A nanobody against a Pseudomonas Xre/MbcA/ParS-like antitoxin

The starting design was a 126-residue nanobody that rested all three CDR loops on a largely helical face of its target, a Pseudomonas antitoxin Xre/MbcA/ParS-like toxin-binding domain-containing protein. All structures and binding outcomes here came from computation, and none was measured.

Target sequence, possibly a single domain: MQPEQRNAVALRAAMTVLEQWKASPGQIQDILQIPAGNLDLSQEQLHRISIVLNIHEVLRTVFENPLNVYGFPAMKNDNPFFCGKSPLEVMAQGDMASLQATLKHVESLMNNGGW

Starting nanobody: EVQLQASGGGLVQAGGSLRLSCAASGRALRIGPMAWFRQAPGKEREFVTAIIRLDGSTSYTDSVKGRFTISRDNAKNTVYLEMNSLKPEDTAVYYCATVRRFTFEISVDESEYDYWGQGTQVTVSS

Modelled complex:
């Protein structure tokens, strides 16, 4: 597959996920940092896409109810990791460490069976 | 947890064909690479082929190019390996494997794969 075709599929998948999470346009821009119409993606941009996709895939395994799968990222969360922010708000800080930490936290839910 | 069920092996004469299946269930990701490795008696496990389920990208080791085709059925979370023009050298236990986290790259290194099926025996007679 050509790199541009792979990038288009990957970006479309990440955009769909973020829209289902009800991310604002500003949050999407802060999370992905990809200008509209740009398919010449850097390795960092691909990594950001992969983190979004990985978070969603884990949520699909943790929650049976679609309302929770798609709703969890937008909900304020009193867990000490989120400190009252939603996962989307943490991700929208825009640094790679916040994205990676959010993924790691979501992965830990697989062991605890919930939020 | 993640369960991979490999099936479709058997005994076939040289020049014959077989179709292997690898069905993923449990907490398995639906978009990451799914790979086939094989291990012949007395040899190390080696990469055969893989597909990235998100975009359909494939990779094949040189010895199987043109004879083997990997494909996906995302609705069934299943990957298939169609093996044609089989040779005695293809005799091995075939294992499917996948990763815990999605990546855009296919690795030929078995240590990069987190989850493994039990394997299915393919025997090609002369």
């Amino acid at each position: 597959m050509q790199p541009e075709q792979r990038n288009a599929v990957a970006l479309r998948a990440a955009m769909t996920v973020l829209e289902q999470w009800k991310a604002s346009p500003g949050q999407i821009q802060d999370i992905l940092q990809i200008p509209a119409g740009n398919l010449d993606l850097s390795q960092e941009q691909l990594h950001r896409i992969s983190i979004v996709l990985n978070i969603h895939e884990v949520l699909r395994t943790v929650f049976e109810n679609p309302l929770n799968v798609y709703g969890f990222p937008a909900m304020k969360n009193d867990n000490p990791f989120f400190c009252g922010k939603s996962p989307l708000e943490v991700m929208a800080q825009g640094d790679m460490a916040s994205l990676q930490a959010t993924l790691k936290h979501v992965e830990s839910l697989m062991n605890n069976g919930g939020w | 947890e993640v369960q991979l069920q490999a099936s479709g092996g058997g005994l076939v004469q040289a020049g014959g064909s077989l179709r292997l299946s690898c069905a993923a269930s449990g907490r398995a990701l639906r978009i990451g690479p799914m790979a086939w490795f094989r291990q012949a008696p007395g040899k190390e496990r080696e990469f055969v082929t893989a597909i990235i389920r998100l975009d359909g990208s494939t990779s094949y080791t040189d010895s199987v190019k043109g004879r083997f085709t990997i494909s996906r059925d995302n609705a069934k979370n299943t990957v298939y390996l169609e093996m044609n023009s089989l040779k005695p050298e293809d005799t091995a236990v075939y294992y499917c494997a996948t990763v815990r986290r999605f990546t855009f790259e296919i690795s030929v290194d078995e240590s990069e794969y987190d989850y493994w099926g039990q394997g299915t025996q393919v025997t090609v007679s002369s």

Numbering runs sequentially along each chain and follows no antibody scheme. In CDR1, binder R27, L29, R30 and I31 lay along target L53, E57, R60, T61 and M110. In CDR2, binder L54 and D55 met target M1, V9 and A10. CDR3 sent R100 and R101 into salt bridges with target E107, while its F102 and F104 covered target R6, A10, L46 and S50. Each trial mutated the binder and was compared with the working design, the best one up to that point.

Trial 1. The mutation was L to N at position 29 in CDR1, where leucine had packed against target E57. Predicted affinity rose, and N29 entered the working design. The asparagine formed a hydrogen bond with target N54, so a small amide probably suited this polar patch better than a hydrocarbon did.

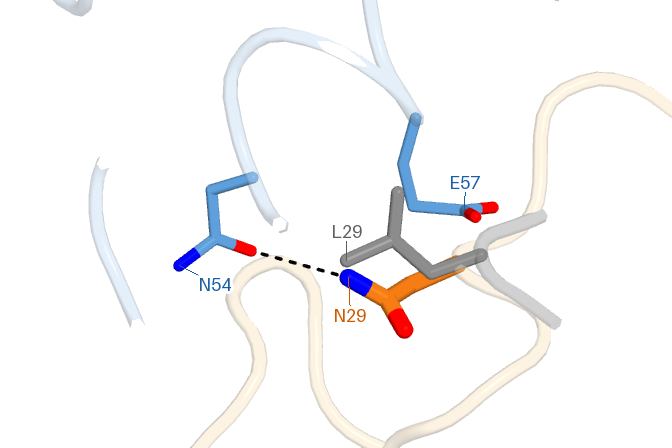
L to N at binder position 29 beside target N54 and E57, with the old side chain gray, the new one orange and target residues blue. Each close-up shows one of several predicted models, with close polar atoms joined by dashes; some don't hold up in repeat predictions, and the text doesn't count them.

Trial 2. R to T at position 101 in CDR3 replaced an arginine that lay on target L103 and paired with E107. The modelled interface deteriorated sharply, and R101 stayed. Threonine only grazed target N54 and E107, and binder R100 lost its own salt bridge to E107. A short, uncharged side chain apparently supplied neither the reach nor the charge this site favored.

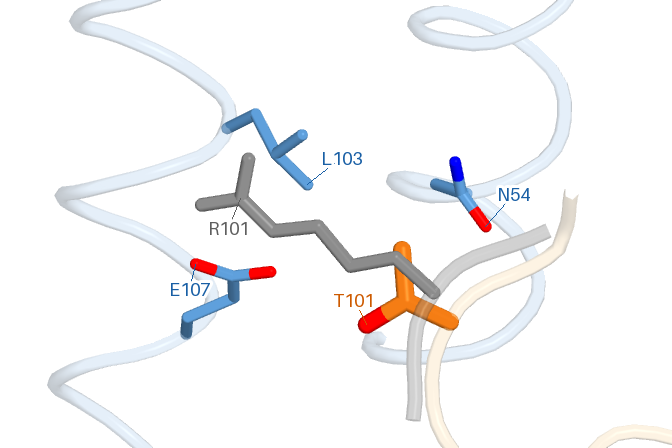
R to T at binder position 101, with target N54, L103 and E107.

Trial 3. Binder I31 in CDR1 packed against target L53 and E57, and the mutation was I to Q at position 31. It was predicted to be harmful and was dropped. Glutamine hardly met either residue, and the backbone hydrogen bond from binder R30 to target E57 disappeared. The branched, nonpolar isoleucine may have been holding the loop in place.

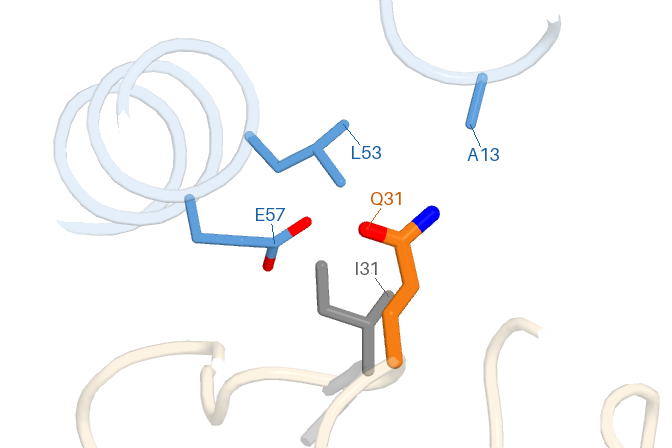
I to Q at binder position 31, with target A13, L53 and E57.

Trial 4. F to T at position 102 in CDR3 exchanged a residue whose ring rested on target S50 and whose backbone hydrogen-bonded to N54. Predicted affinity fell steeply, so phenylalanine remained. Threonine kept the backbone bond and added another hydrogen bond to target N54, while binder F104 reached target I49. The packing on S50 was gone, however, and these gains apparently could not replace it.

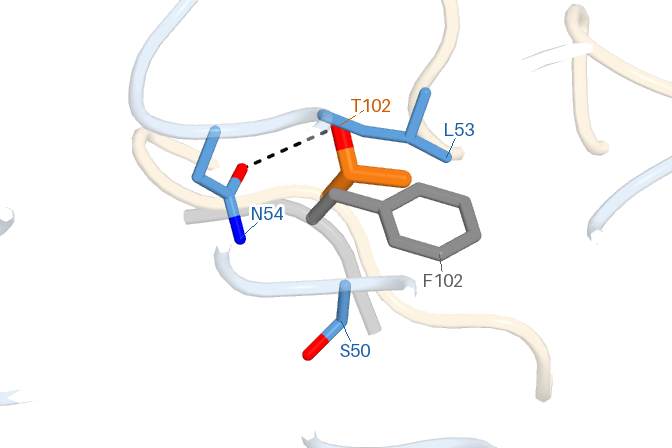
F to T at binder position 102, with target S50, L53 and N54.

Trial 5. F to W at position 102 put a larger aromatic in place of the same phenylalanine, with its contacts to target S50 and N54. This was predicted to be strongly deleterious and was discarded. No reliable binding pose emerged, leaving no contacts to interpret. Taken with the threonine result, this suggested a space closely matched to phenylalanine.

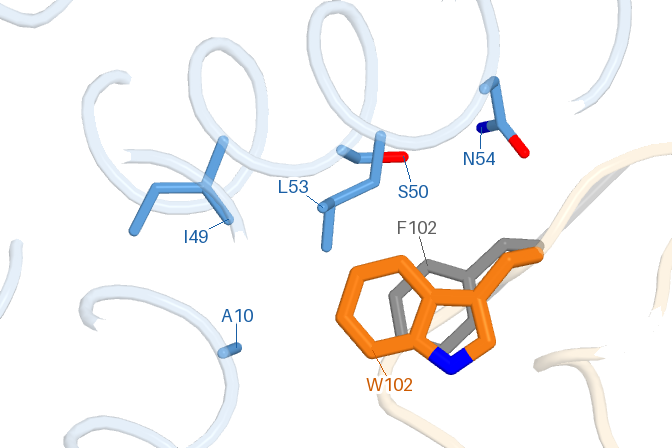
F to W at binder position 102, with target A10, I49, S50, L53 and N54.

Trial 6. The mutation was S to Y at position 57 in CDR2, where serine had no consistent contact with the target. The modelled interface improved greatly, and Y57 joined the working design. Tyrosine packed against target R6, which also gained a salt bridge with binder D55 and a hydrogen bond with the backbone of binder F104. Farther off, binder R27 regained a hydrogen bond to the backbone of target M110. Aromatic rings pair well with arginine, and this one may have steadied R6 for its other partners.

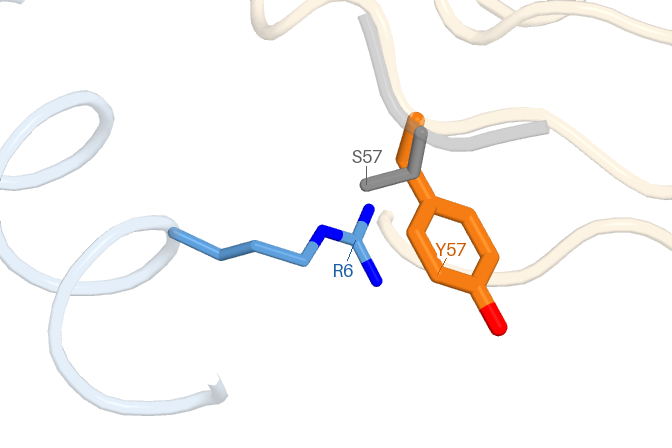
S to Y at binder position 57, with target R6.

Trial 7. R to S at position 30 in CDR1 changed a residue that hydrogen-bonded to target E57 through its backbone and packed against R60, bringing two positive charges close. The mutation was predicted to be neutral, and R30 stayed. Serine preserved the backbone bond and added hydrogen bonds to target E57 and R60. Those bonds and the relief of repulsion may simply have offset the lost packing.

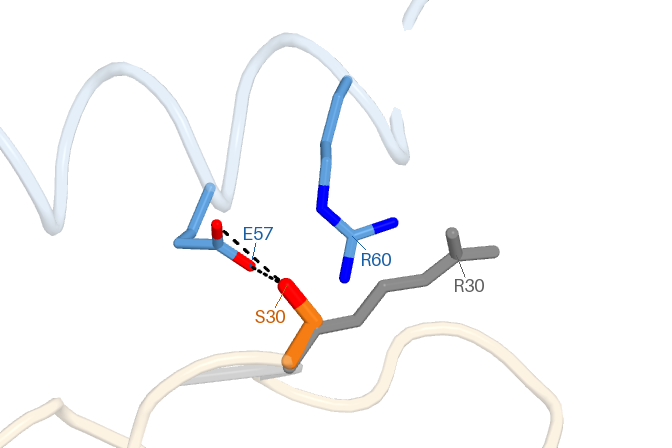
R to S at binder position 30, with target E57 and R60.

Trial 8. Binder V99 in CDR3 made no lasting target contact, and the mutation was V to K at position 99. It was predicted to be beneficial and was carried forward. Lysine made no lasting contact either, but binder R101 now packed on target N54, and binder F102 on target L53. Binder R27 lost its hold on target M110. The benefit was probably indirect, perhaps a shift in how CDR3 sat.

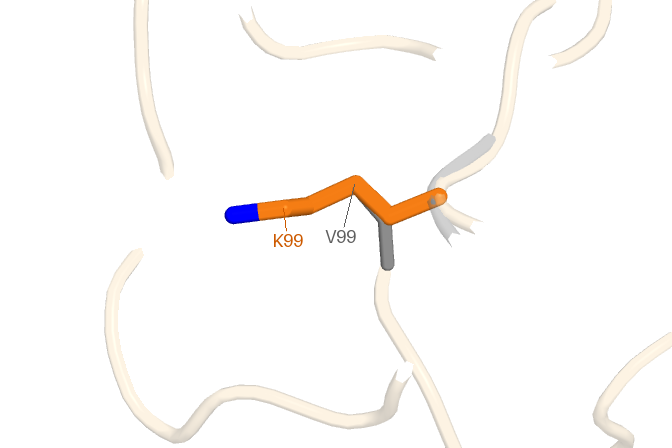
V to K at binder position 99, with no target residue near enough to be drawn.

Trial 9. F to I at position 104 in CDR3 replaced a ring that covered target A10, L46, I49 and S50, on a residue whose backbone bonded to R6. Predicted affinity held about level, and F104 was retained. Isoleucine kept only the backbone bond. Binder D55 stopped packing on target R6, while binder R27 recovered its contacts with target M110. The contacts did not readily explain why losing so much packing cost so little.

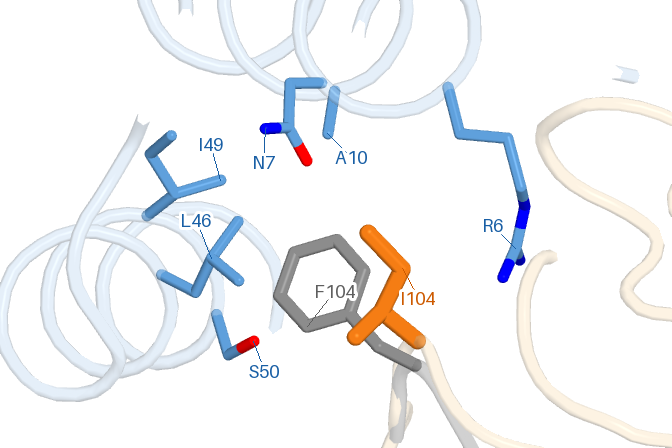
F to I at binder position 104, with target R6, N7, A10, L46, I49 and S50.

Trial 10. R to S at position 30 was tried again, now with K99 present and the arginine still against target E57 and R60. Once more the mutation was predicted to be harmless without being helpful, and it was not adopted. Serine made the same hydrogen bonds as before, suggesting an equally even trade in this background.

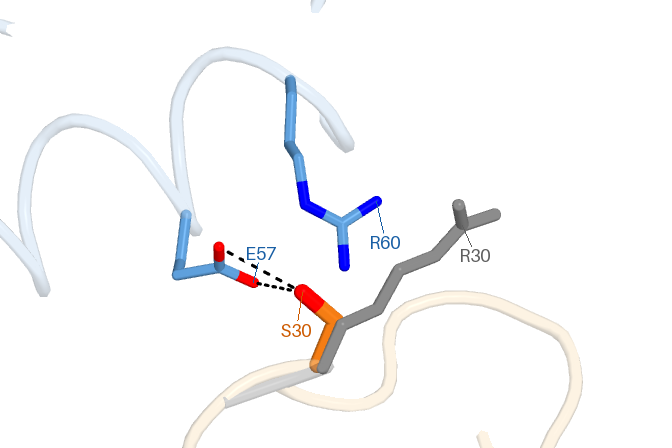
R to S at binder position 30 in the K99 design, with target E57 and R60.

Trial 11. R to L at position 30 offered a nonpolar substitute for the arginine, which bonded to target E57 and leaned on R60. The modelled interface fared about the same, so R30 remained. Leucine kept both the backbone bond and the packing, without the like charge. Since charged, polar and nonpolar residues performed alike, their shared backbone bond probably mattered more than the side chain.

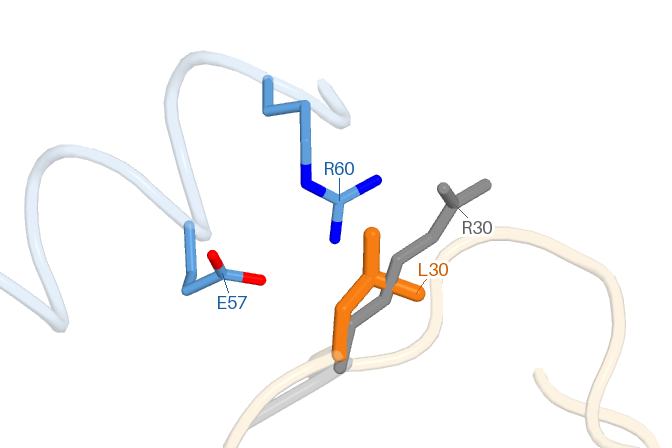
R to L at binder position 30, with target E57 and R60.

Trial 12. The mutation was L to I at position 54 in CDR2, where leucine packed against target A10. Predicted affinity fell, and the working design kept leucine. Isoleucine lost that packing and merely brushed target V9, A13 and L53. The two residues are isomers, so the cause was probably shape, with isoleucine branching closer to the backbone.

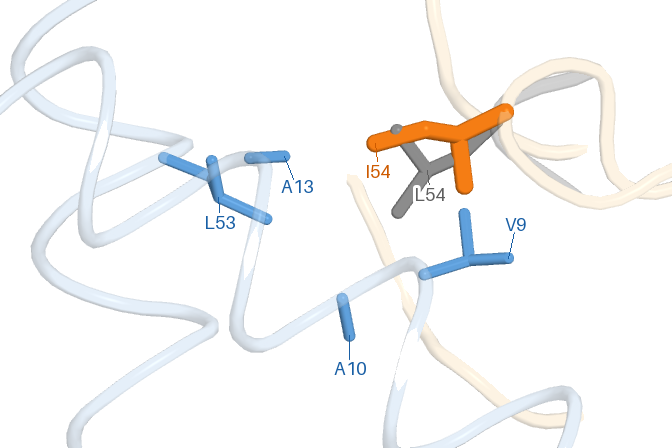
L to I at binder position 54, with target V9, A10, A13 and L53.

Trial 13. I to S at position 31 put a small polar residue where isoleucine met target L53 and E57. The modelled interface deteriorated, and I31 stayed. Serine made only faint contact with target E57, and binder R30 again lost its backbone bond. Long and short polar replacements had now had the same effect, pointing to a need for nonpolar packing here.

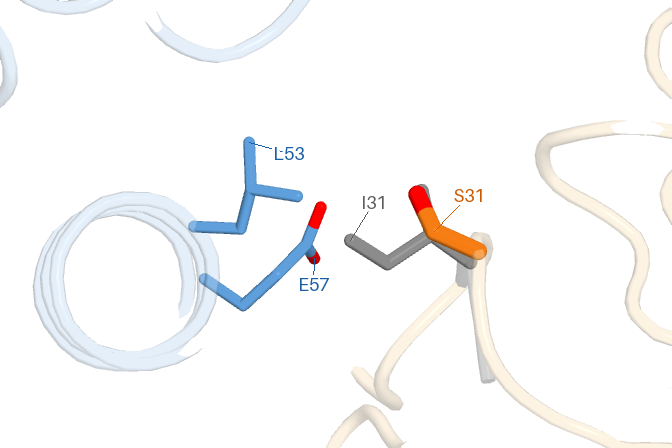
I to S at binder position 31, with target L53 and E57.

Trial 14. R to I at position 100 in CDR3 replaced an arginine that had paired with target E107 at the start but no longer made a stable contact. The mutation was predicted to be neutral and was not kept. Isoleucine also formed no stable contact, so there was probably little to gain or lose.

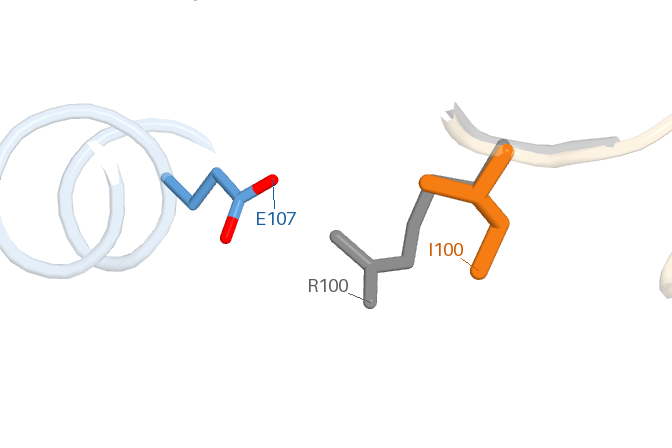
R to I at binder position 100, with target E107.

Trial 15. R to K at position 27 in CDR1 swapped one basic residue for another where arginine packed on target T61. Predicted affinity was essentially unchanged, and R27 remained. Lysine packed on T61 too, suggesting that either long side chain could serve.

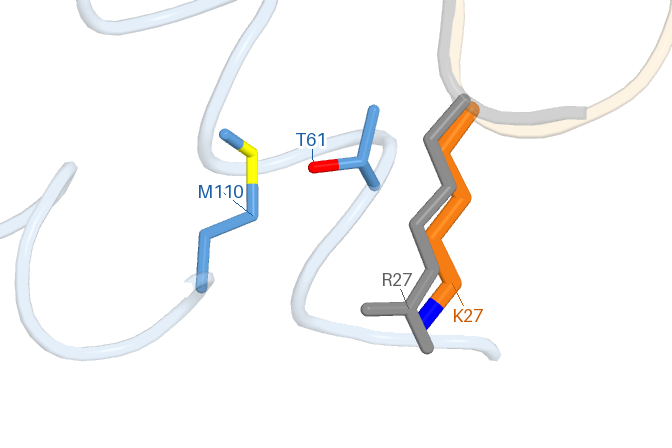
R to K at binder position 27, with target T61 and M110.

The best design overall carried L to N at position 29, S to Y at position 57 and V to K at position 99. Its predicted affinity was far above that of the start, and its interface was modelled with confidence. In that model binder N29 packed on target E57, without its earlier hydrogen bond to N54.

Final nanobody: EVQLQASGGGLVQAGGSLRLSCAASGRANRIGPMAWFRQAPGKEREFVTAIIRLDGYTSYTDSVKGRFTISRDNAKNTVYLEMNSLKPEDTAVYYCATKRRFTFEISVDESEYDYWGQGTQVTVSS

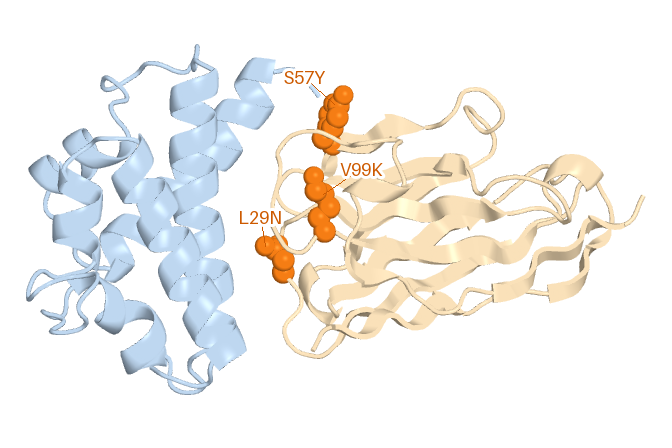
The whole final complex, with the target pale blue, the binder pale orange and the side chains that differ from the start as orange spheres.

The predictions favored a binder built around a few well-fitted side chains. In CDR3, they favored R101 reaching target E107 and L103, and F102 lying on target S50 and L53. In CDR2, they favored Y57 alongside D55 at target R6, and L54 on target A10. In CDR1, they favored nonpolar I31 against target L53 and E57, with a small amide at position 29. Lysine at binder position 99 was preferred to valine despite making no steady contact. Binder positions 27, 30, 100 and 104 tolerated the substitutions tried, though 30 and 104 always kept their backbone hydrogen bonds when mutated. The changes the predictions argued against were a short, uncharged residue at binder position 101, a much smaller or larger one at 102, polar residues at 31, and isoleucine at 54.